Student: The target is a DUF4160 domain-containing protein from Bacteroidota: MPTFYVIDGVKIQLFFRDHNPPHFHAEFAEYKALIRIDDRQVLEGKLPKNKQKKILTWAKEHQEELMEIWLELQMTDED
The starting minibinder, 68 residues long, is: GLSVEEYERLVRRRIEELSRRFERFVDENDASDAELDAVGDAFFRAALQLLRQFRAFREAQRRAQAQD

Structure prediction before any mutation:
Amino acid sequence: MPTFYVIDGVKIQLFFRDHNPPHFHAEFAEYKALIRIDDRQVLEGKLPKNKQKKILTWAKEHQEELMEIWLELQMTDED
Amino acid sequence: GLSVEEYERLVRRRIEELSRRFERFVDENDASDAELDAVGDAFFRAALQLLRQFRAFREAQRRAQAQD
């Protein structure tokens, strides 16, 4: 699973051919969360509160780039 | 020249390689927050550039096929 960024030890990951809606994965130690790109809603899981705040701020600032990555990773779907 | 499918596999492999190098750097270093942010930004930009190049390649191939 490709890591595209790290904030405060939290890995930001996007999968090839991942399911909708457009989202990224955040991983810190045993914590994992799925976060929707267009509104930063936590779809599944959780992160420590201070980590989550930093992630959501960064994701808002890079929302267009995250959506671009998501869309390009779907274009690699050969199935 | 590469097919779209071959280029896609190359881009996928390169993205995964960049990711592994970045994760290794993060896991193996006691770098400051500023250093981690700078390295992370560089890896993020490199990955974006690869995906943008792939999109341009696919668009050019699509145009060539549609214009024949």
Where do they meet?

Tutor: The binder's first helix lies along target Pro2 through Val6 and Phe16. Its second sets Phe44 among target Phe4, Tyr5, Trp58 and Ile69, and pairs arginines with target Glu68 and Glu72. All structures and binding effects here are computed rather than observed. Substitutions are always in the binder, as are residues not labelled target.

Student: Are aspartate 37 to arginine, phenylalanine 44 to tryptophan, leucine 51 to tyrosine and arginine 55 to lysine together a gain or a loss?

Tutor: A large predicted loss, with no reliable pose. Larger rings at 44 and 51 may crowd target Ile69, which both original residues touch.

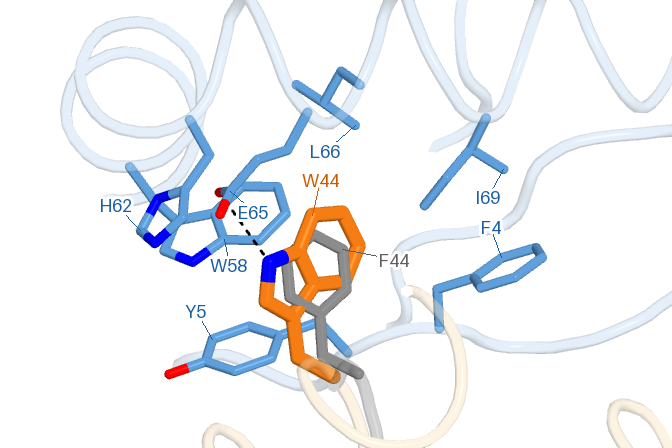
Phenylalanine 44 (old, gray) to tryptophan (new, orange), with target Phe4, Tyr5 and Trp58 (blue). In every panel, a dashed line is a polar contact in that particular model; some don't hold up in repeat predictions, and the text doesn't count them.

Student: What happens with serine 19 to tryptophan and arginine 52 to asparagine?

Tutor: Predicted binding falls sharply, and placement is uncertain. The substitutions probably sacrifice Ser19's hydrogen bond to the target Thr3 backbone and Arg52's salt bridge to target Glu68.

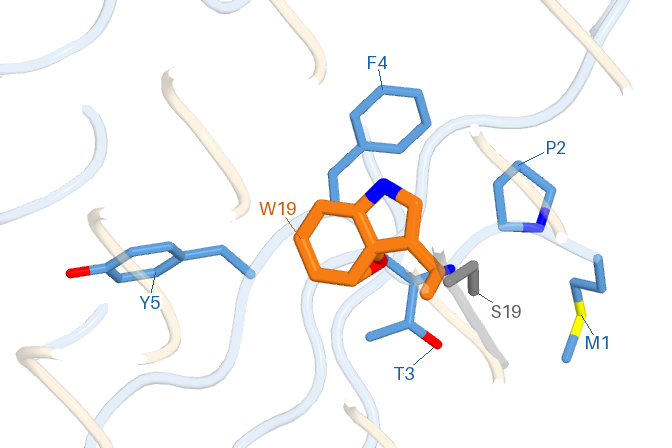
Serine 19 to tryptophan, with target Pro2 and Thr3.

Student: Rate glutamate 5 to glutamine, glutamate 8 to serine, isoleucine 15 to histidine and phenylalanine 44 to tyrosine for affinity.

Tutor: Strongly negative, as modelled. No dependable pose emerges; polar groups may suit the greasy surroundings of Ile15 and Phe44 poorly.

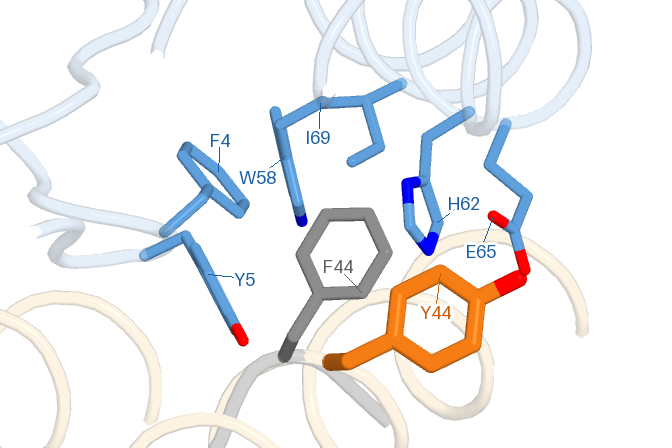
Phenylalanine 44 to tyrosine, overlaid on the earlier pose, with target Tyr5 and Trp58.

Student: Do aspartate 37 to arginine, aspartate 41 to glutamate and phenylalanine 43 to leucine reduce binding?

Tutor: No, predicted binding increases, making this the current lead. Leu43 meets target Phe4, which Phe43 does not steadily reach. That packing may help, though it is not isolated. Position 41 still grazes target Tyr5, while 37 lets go.

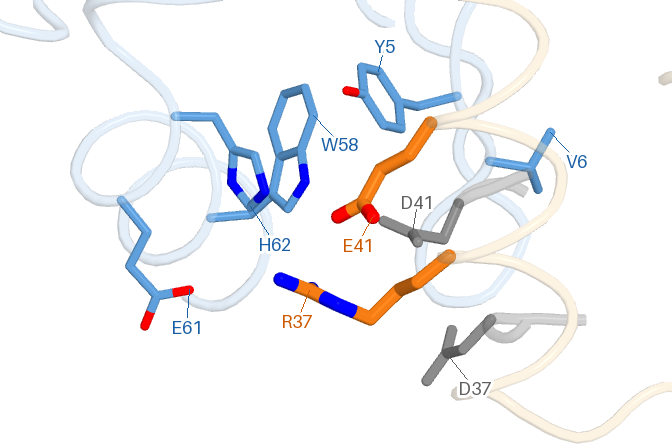
Aspartate 41 to glutamate and aspartate 37 to arginine, with target Tyr5 and Trp58.

Student: With arginine 12 to phenylalanine and glutamate 23 to aspartate, is it stronger or weaker than the current lead?

Tutor: Much weaker, by prediction. Phe12 adds target Leu73, but the shorter Asp23 loses packing against target Thr3 while keeping its polar bonds. Neighboring contacts disappear too, suggesting a shifted helix.

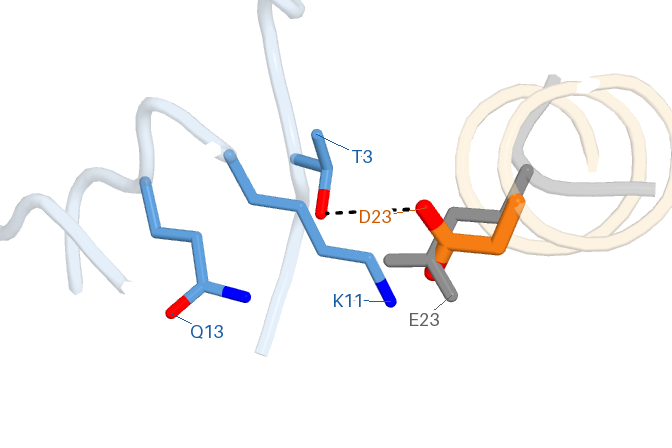
Glutamate 23 to aspartate, with target Thr3 and Lys11.

Student: Are those two plus alanine 47 to isoleucine a gain or a loss?

Tutor: A large computed loss. Ile47 rests on target Phe4 as alanine does, and Asp23 again packs less than glutamate.

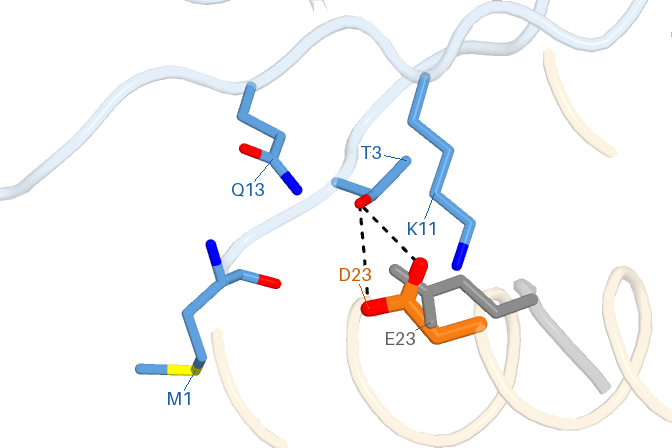
Glutamate 23 to aspartate, with target Met1, Thr3 and Lys11.

Student: What happens with glutamate 8 to glutamine, aspartate 33 to leucine and alanine 47 to isoleucine?

Tutor: Binding is expected to drop. Losing Glu8's salt bridge to target Arg17 may contribute here. Leu33 makes no lasting contact, and Ile47 keeps target Phe4.

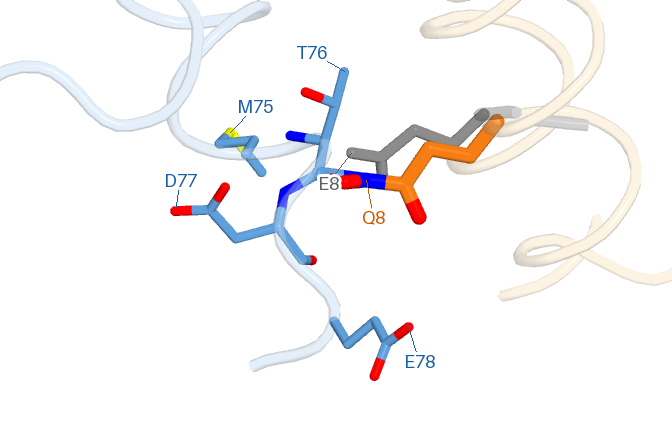
Glutamate 8 to glutamine, old binder overlaid on the new pose, with target Met75 and Asp77.

Student: Rate glutamate 5 to arginine, aspartate 33 to leucine and glutamine 61 to valine.

Tutor: Negative, by prediction. None holds the target before or after, so their contacts do not explain it.

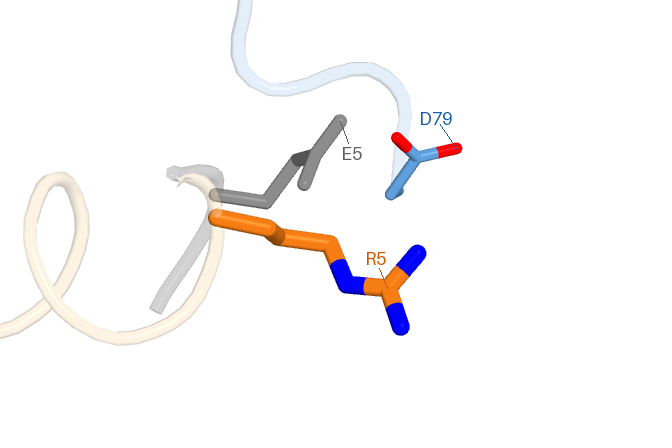
Glutamate 5 to arginine, old binder overlaid on the new pose, with target Asp79.

Student: Do glycine 40 to serine and alanine 47 to isoleucine reduce binding?

Tutor: No, modelled binding rises, and this becomes the current lead. Where glycine only brushes the surface, Ser40 lies against target Tyr5 and hydrogen-bonds to the target Val6 backbone. Asp33 and Glu41 also gain hydrogen bonds. Ile47 simply retains target Phe4, so serine seems the likelier contributor, without proof.

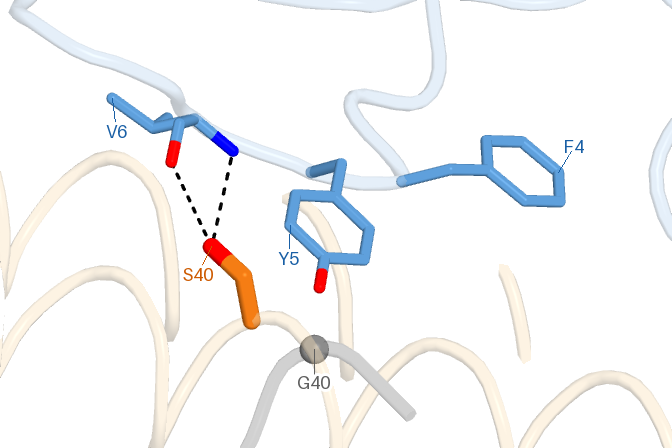
Glycine 40 to serine, with target Phe4, Tyr5 and Val6.

Student: Is valine 4 to isoleucine, with glutamate 8 to glutamine and leucine 36 to glutamine, stronger or weaker?

Tutor: Neither; predicted binding is about equal, so the current lead stays. Gln8 trades the target Arg17 salt bridge for a hydrogen bond to the target Met75 backbone, perhaps an even exchange. The others hardly engage.

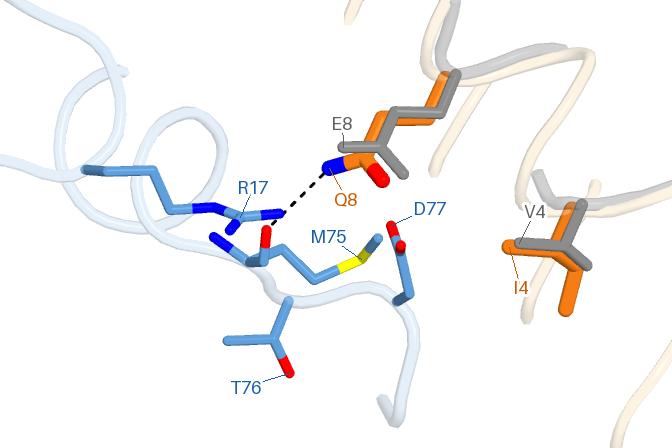
Glutamate 8 to glutamine and valine 4 to isoleucine, with target Arg17 and Met75.

Student: Are glutamate 23 to glutamine, leucine 43 to phenylalanine, leucine 51 to asparagine and arginine 58 to leucine a gain or a loss?

Tutor: A large predicted loss. Polar Asn51 gives up target Ile69 and Leu73, and Leu58 cannot keep the salt bridge to target Glu72. Either could be costly.

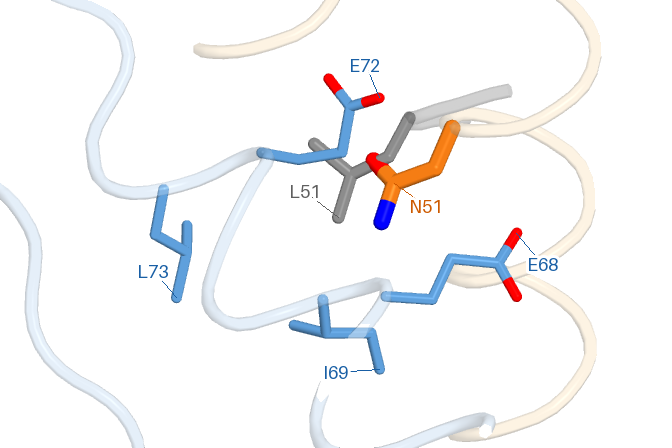
Leucine 51 to asparagine, with target Ile69, Glu72 and Leu73.

Student: What happens with glutamate 8 to threonine, arginine 12 to asparagine, phenylalanine 22 to valine and leucine 51 to lysine?

Tutor: Computed binding plunges, leaving no trustworthy pose. Plausibly, salt bridges from 8 and 12 vanish, valine cannot span target Thr3, Tyr5 and Val6, and lysine brings charge to a hydrophobic patch.

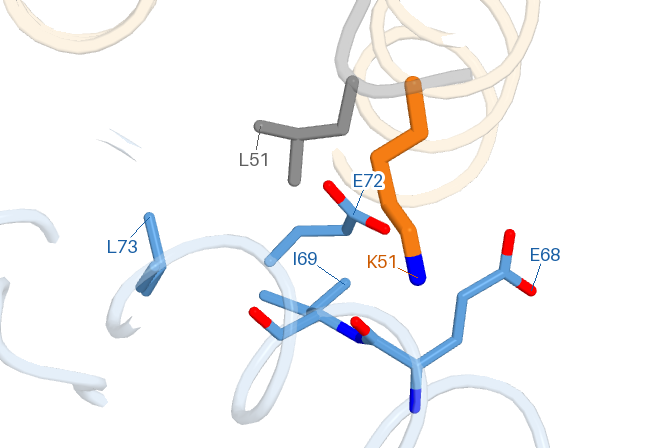
Leucine 51 to lysine, overlaid on the earlier pose, with target Ile69 and Leu73.

Student: Rate aspartate 27 to glutamine, arginine 37 to phenylalanine and leucine 43 to isoleucine.

Tutor: Negative, as modelled. Gln27 loses a salt bridge to target Lys11, and Phe37 remains peripheral. Ile43 only skims target Phe4, perhaps because it branches nearer the backbone than leucine.

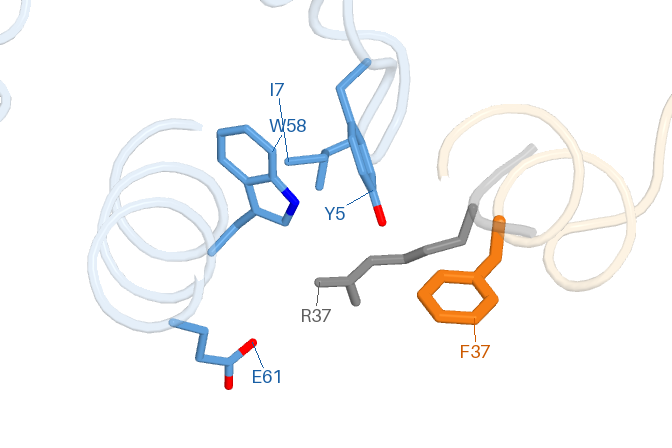
Arginine 37 to phenylalanine, with target Tyr5 and Trp58.

Student: Do glutamate 8 to arginine, glutamate 16 to arginine, serine 19 to phenylalanine and arginine 52 to leucine reduce binding?

Tutor: Yes, greatly, by prediction. Arg8 pairs with target Glu72 and Arg16 keeps target Phe16. Phe19 packs more widely but loses the hydrogen bond to target Thr3, while Leu52 abandons target Glu68. Added packing apparently cannot replace those polar links.

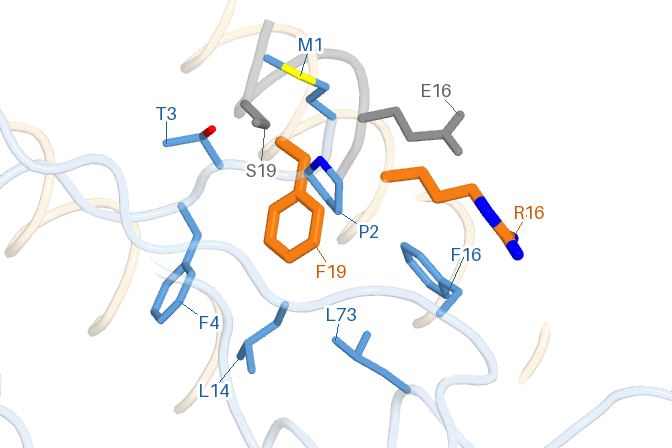
Serine 19 to phenylalanine and glutamate 16 to arginine, with target Pro2, Thr3 and Phe16.

Student: Is valine 4 to isoleucine, with glutamate 5 to arginine, glutamate 8 to glutamine and arginine 12 to phenylalanine, stronger or weaker?

Tutor: A stronger predicted binder, and now the current lead. Arg5 takes over Arg12's salt bridge to target Asp77. Phe12 nestles against target Phe16 and Leu73, removing a positive charge near target Arg17. Gln8 bonds to the backbone of target Met75, a residue Ile4 brushes. This suggests Asp23 drives the earlier losses involving Phe12, though the backgrounds differ.

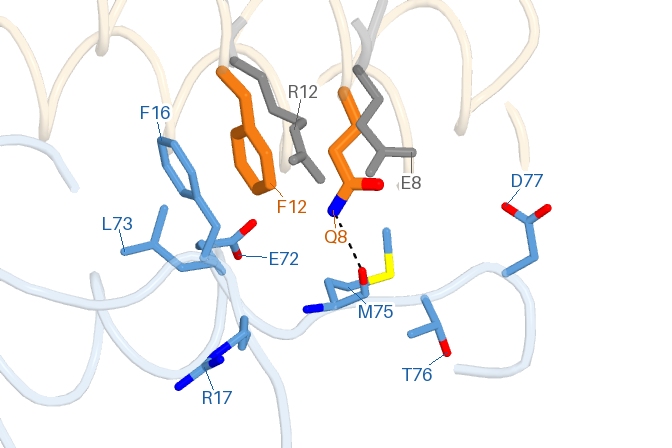
Glutamate 8 to glutamine and arginine 12 to phenylalanine, with target Phe16, Leu73 and Met75.

Student: Are arginine 5 to glutamine, isoleucine 15 to phenylalanine, aspartate 33 to glutamate and leucine 43 to histidine a gain or a loss?

Tutor: A predicted loss. Glu33 keeps its contacts and His43 adds a hydrogen bond, but Gln5 forfeits the salt bridge. Bulky Phe15 may displace its neighbors: it reaches target Leu73 as Phe12 leaves, and Ser19 loses its hydrogen bond.

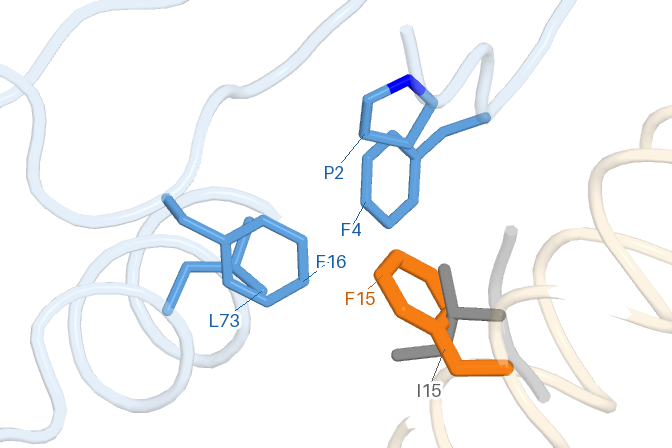
Isoleucine 15 to phenylalanine, with target Phe4, Phe16 and Leu73.

Student: What happens with phenylalanine 12 to tyrosine, isoleucine 15 to threonine, phenylalanine 22 to proline and leucine 51 to isoleucine?

Tutor: Predicted binding falls steeply. Pro22 loses phenylalanine's packing and probably distorts the helix. Thr15 stays in contact, but Tyr12 leaves target Leu73 and Ile51 leaves target Ile69.

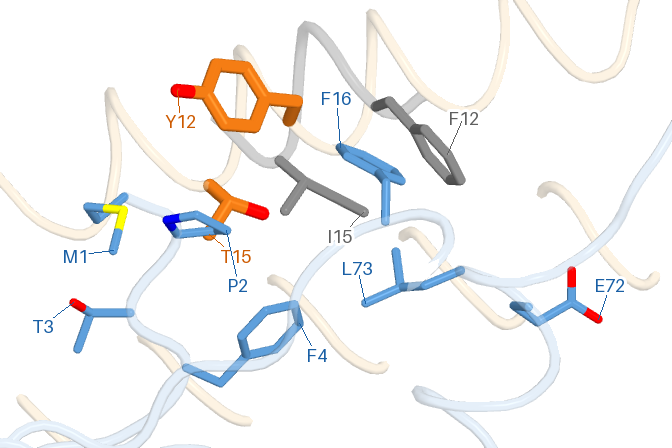
Phenylalanine 12 to tyrosine and isoleucine 15 to threonine, with target Pro2, Phe4 and Phe16.

Student: Which design is best overall?

Tutor: The current lead, predicted to bind far better than the start, carries Ile4, Arg5, Gln8, Phe12, Arg37, Ser40, Glu41, Leu43 and Ile47: GLSIREYQRLVFRRIEELSRRFERFVDENDASDAELRAVSEALFRAILQLLRQFRAFREAQRRAQAQD

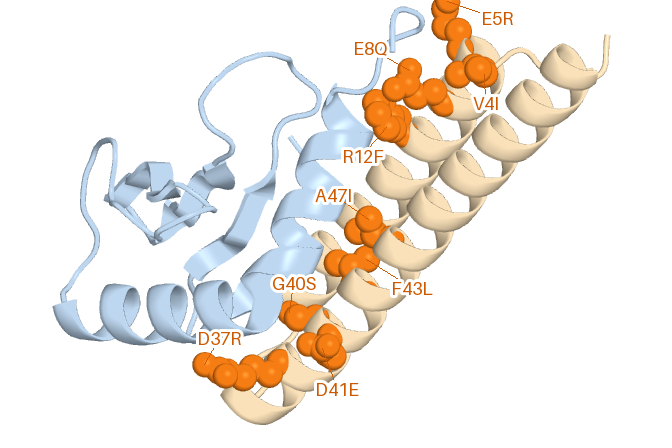
The final complex, target pale blue and binder pale orange, with substituted side chains as orange spheres.

Student: What does this target want from a binder?

Tutor: The predictions favor a hydrophobic center: phenylalanines at 12, 22 and 44, Ile15 on target Pro2, Leu43 and Ile47 on target Phe4, and Leu48 and Leu51 on target Ile69. Around it they favor small serines at 19 and 40 bonding to target backbone, glutamate at 23 reaching target Thr3, and arginines at 5, 52, 55 and 58 facing target acids.

They disfavor variants with bulky rings at 15 or 19, larger rings at 44, polar residues at 51, aspartate at 23 or proline at 22. Because substitutions come in groups, each preference remains an inference.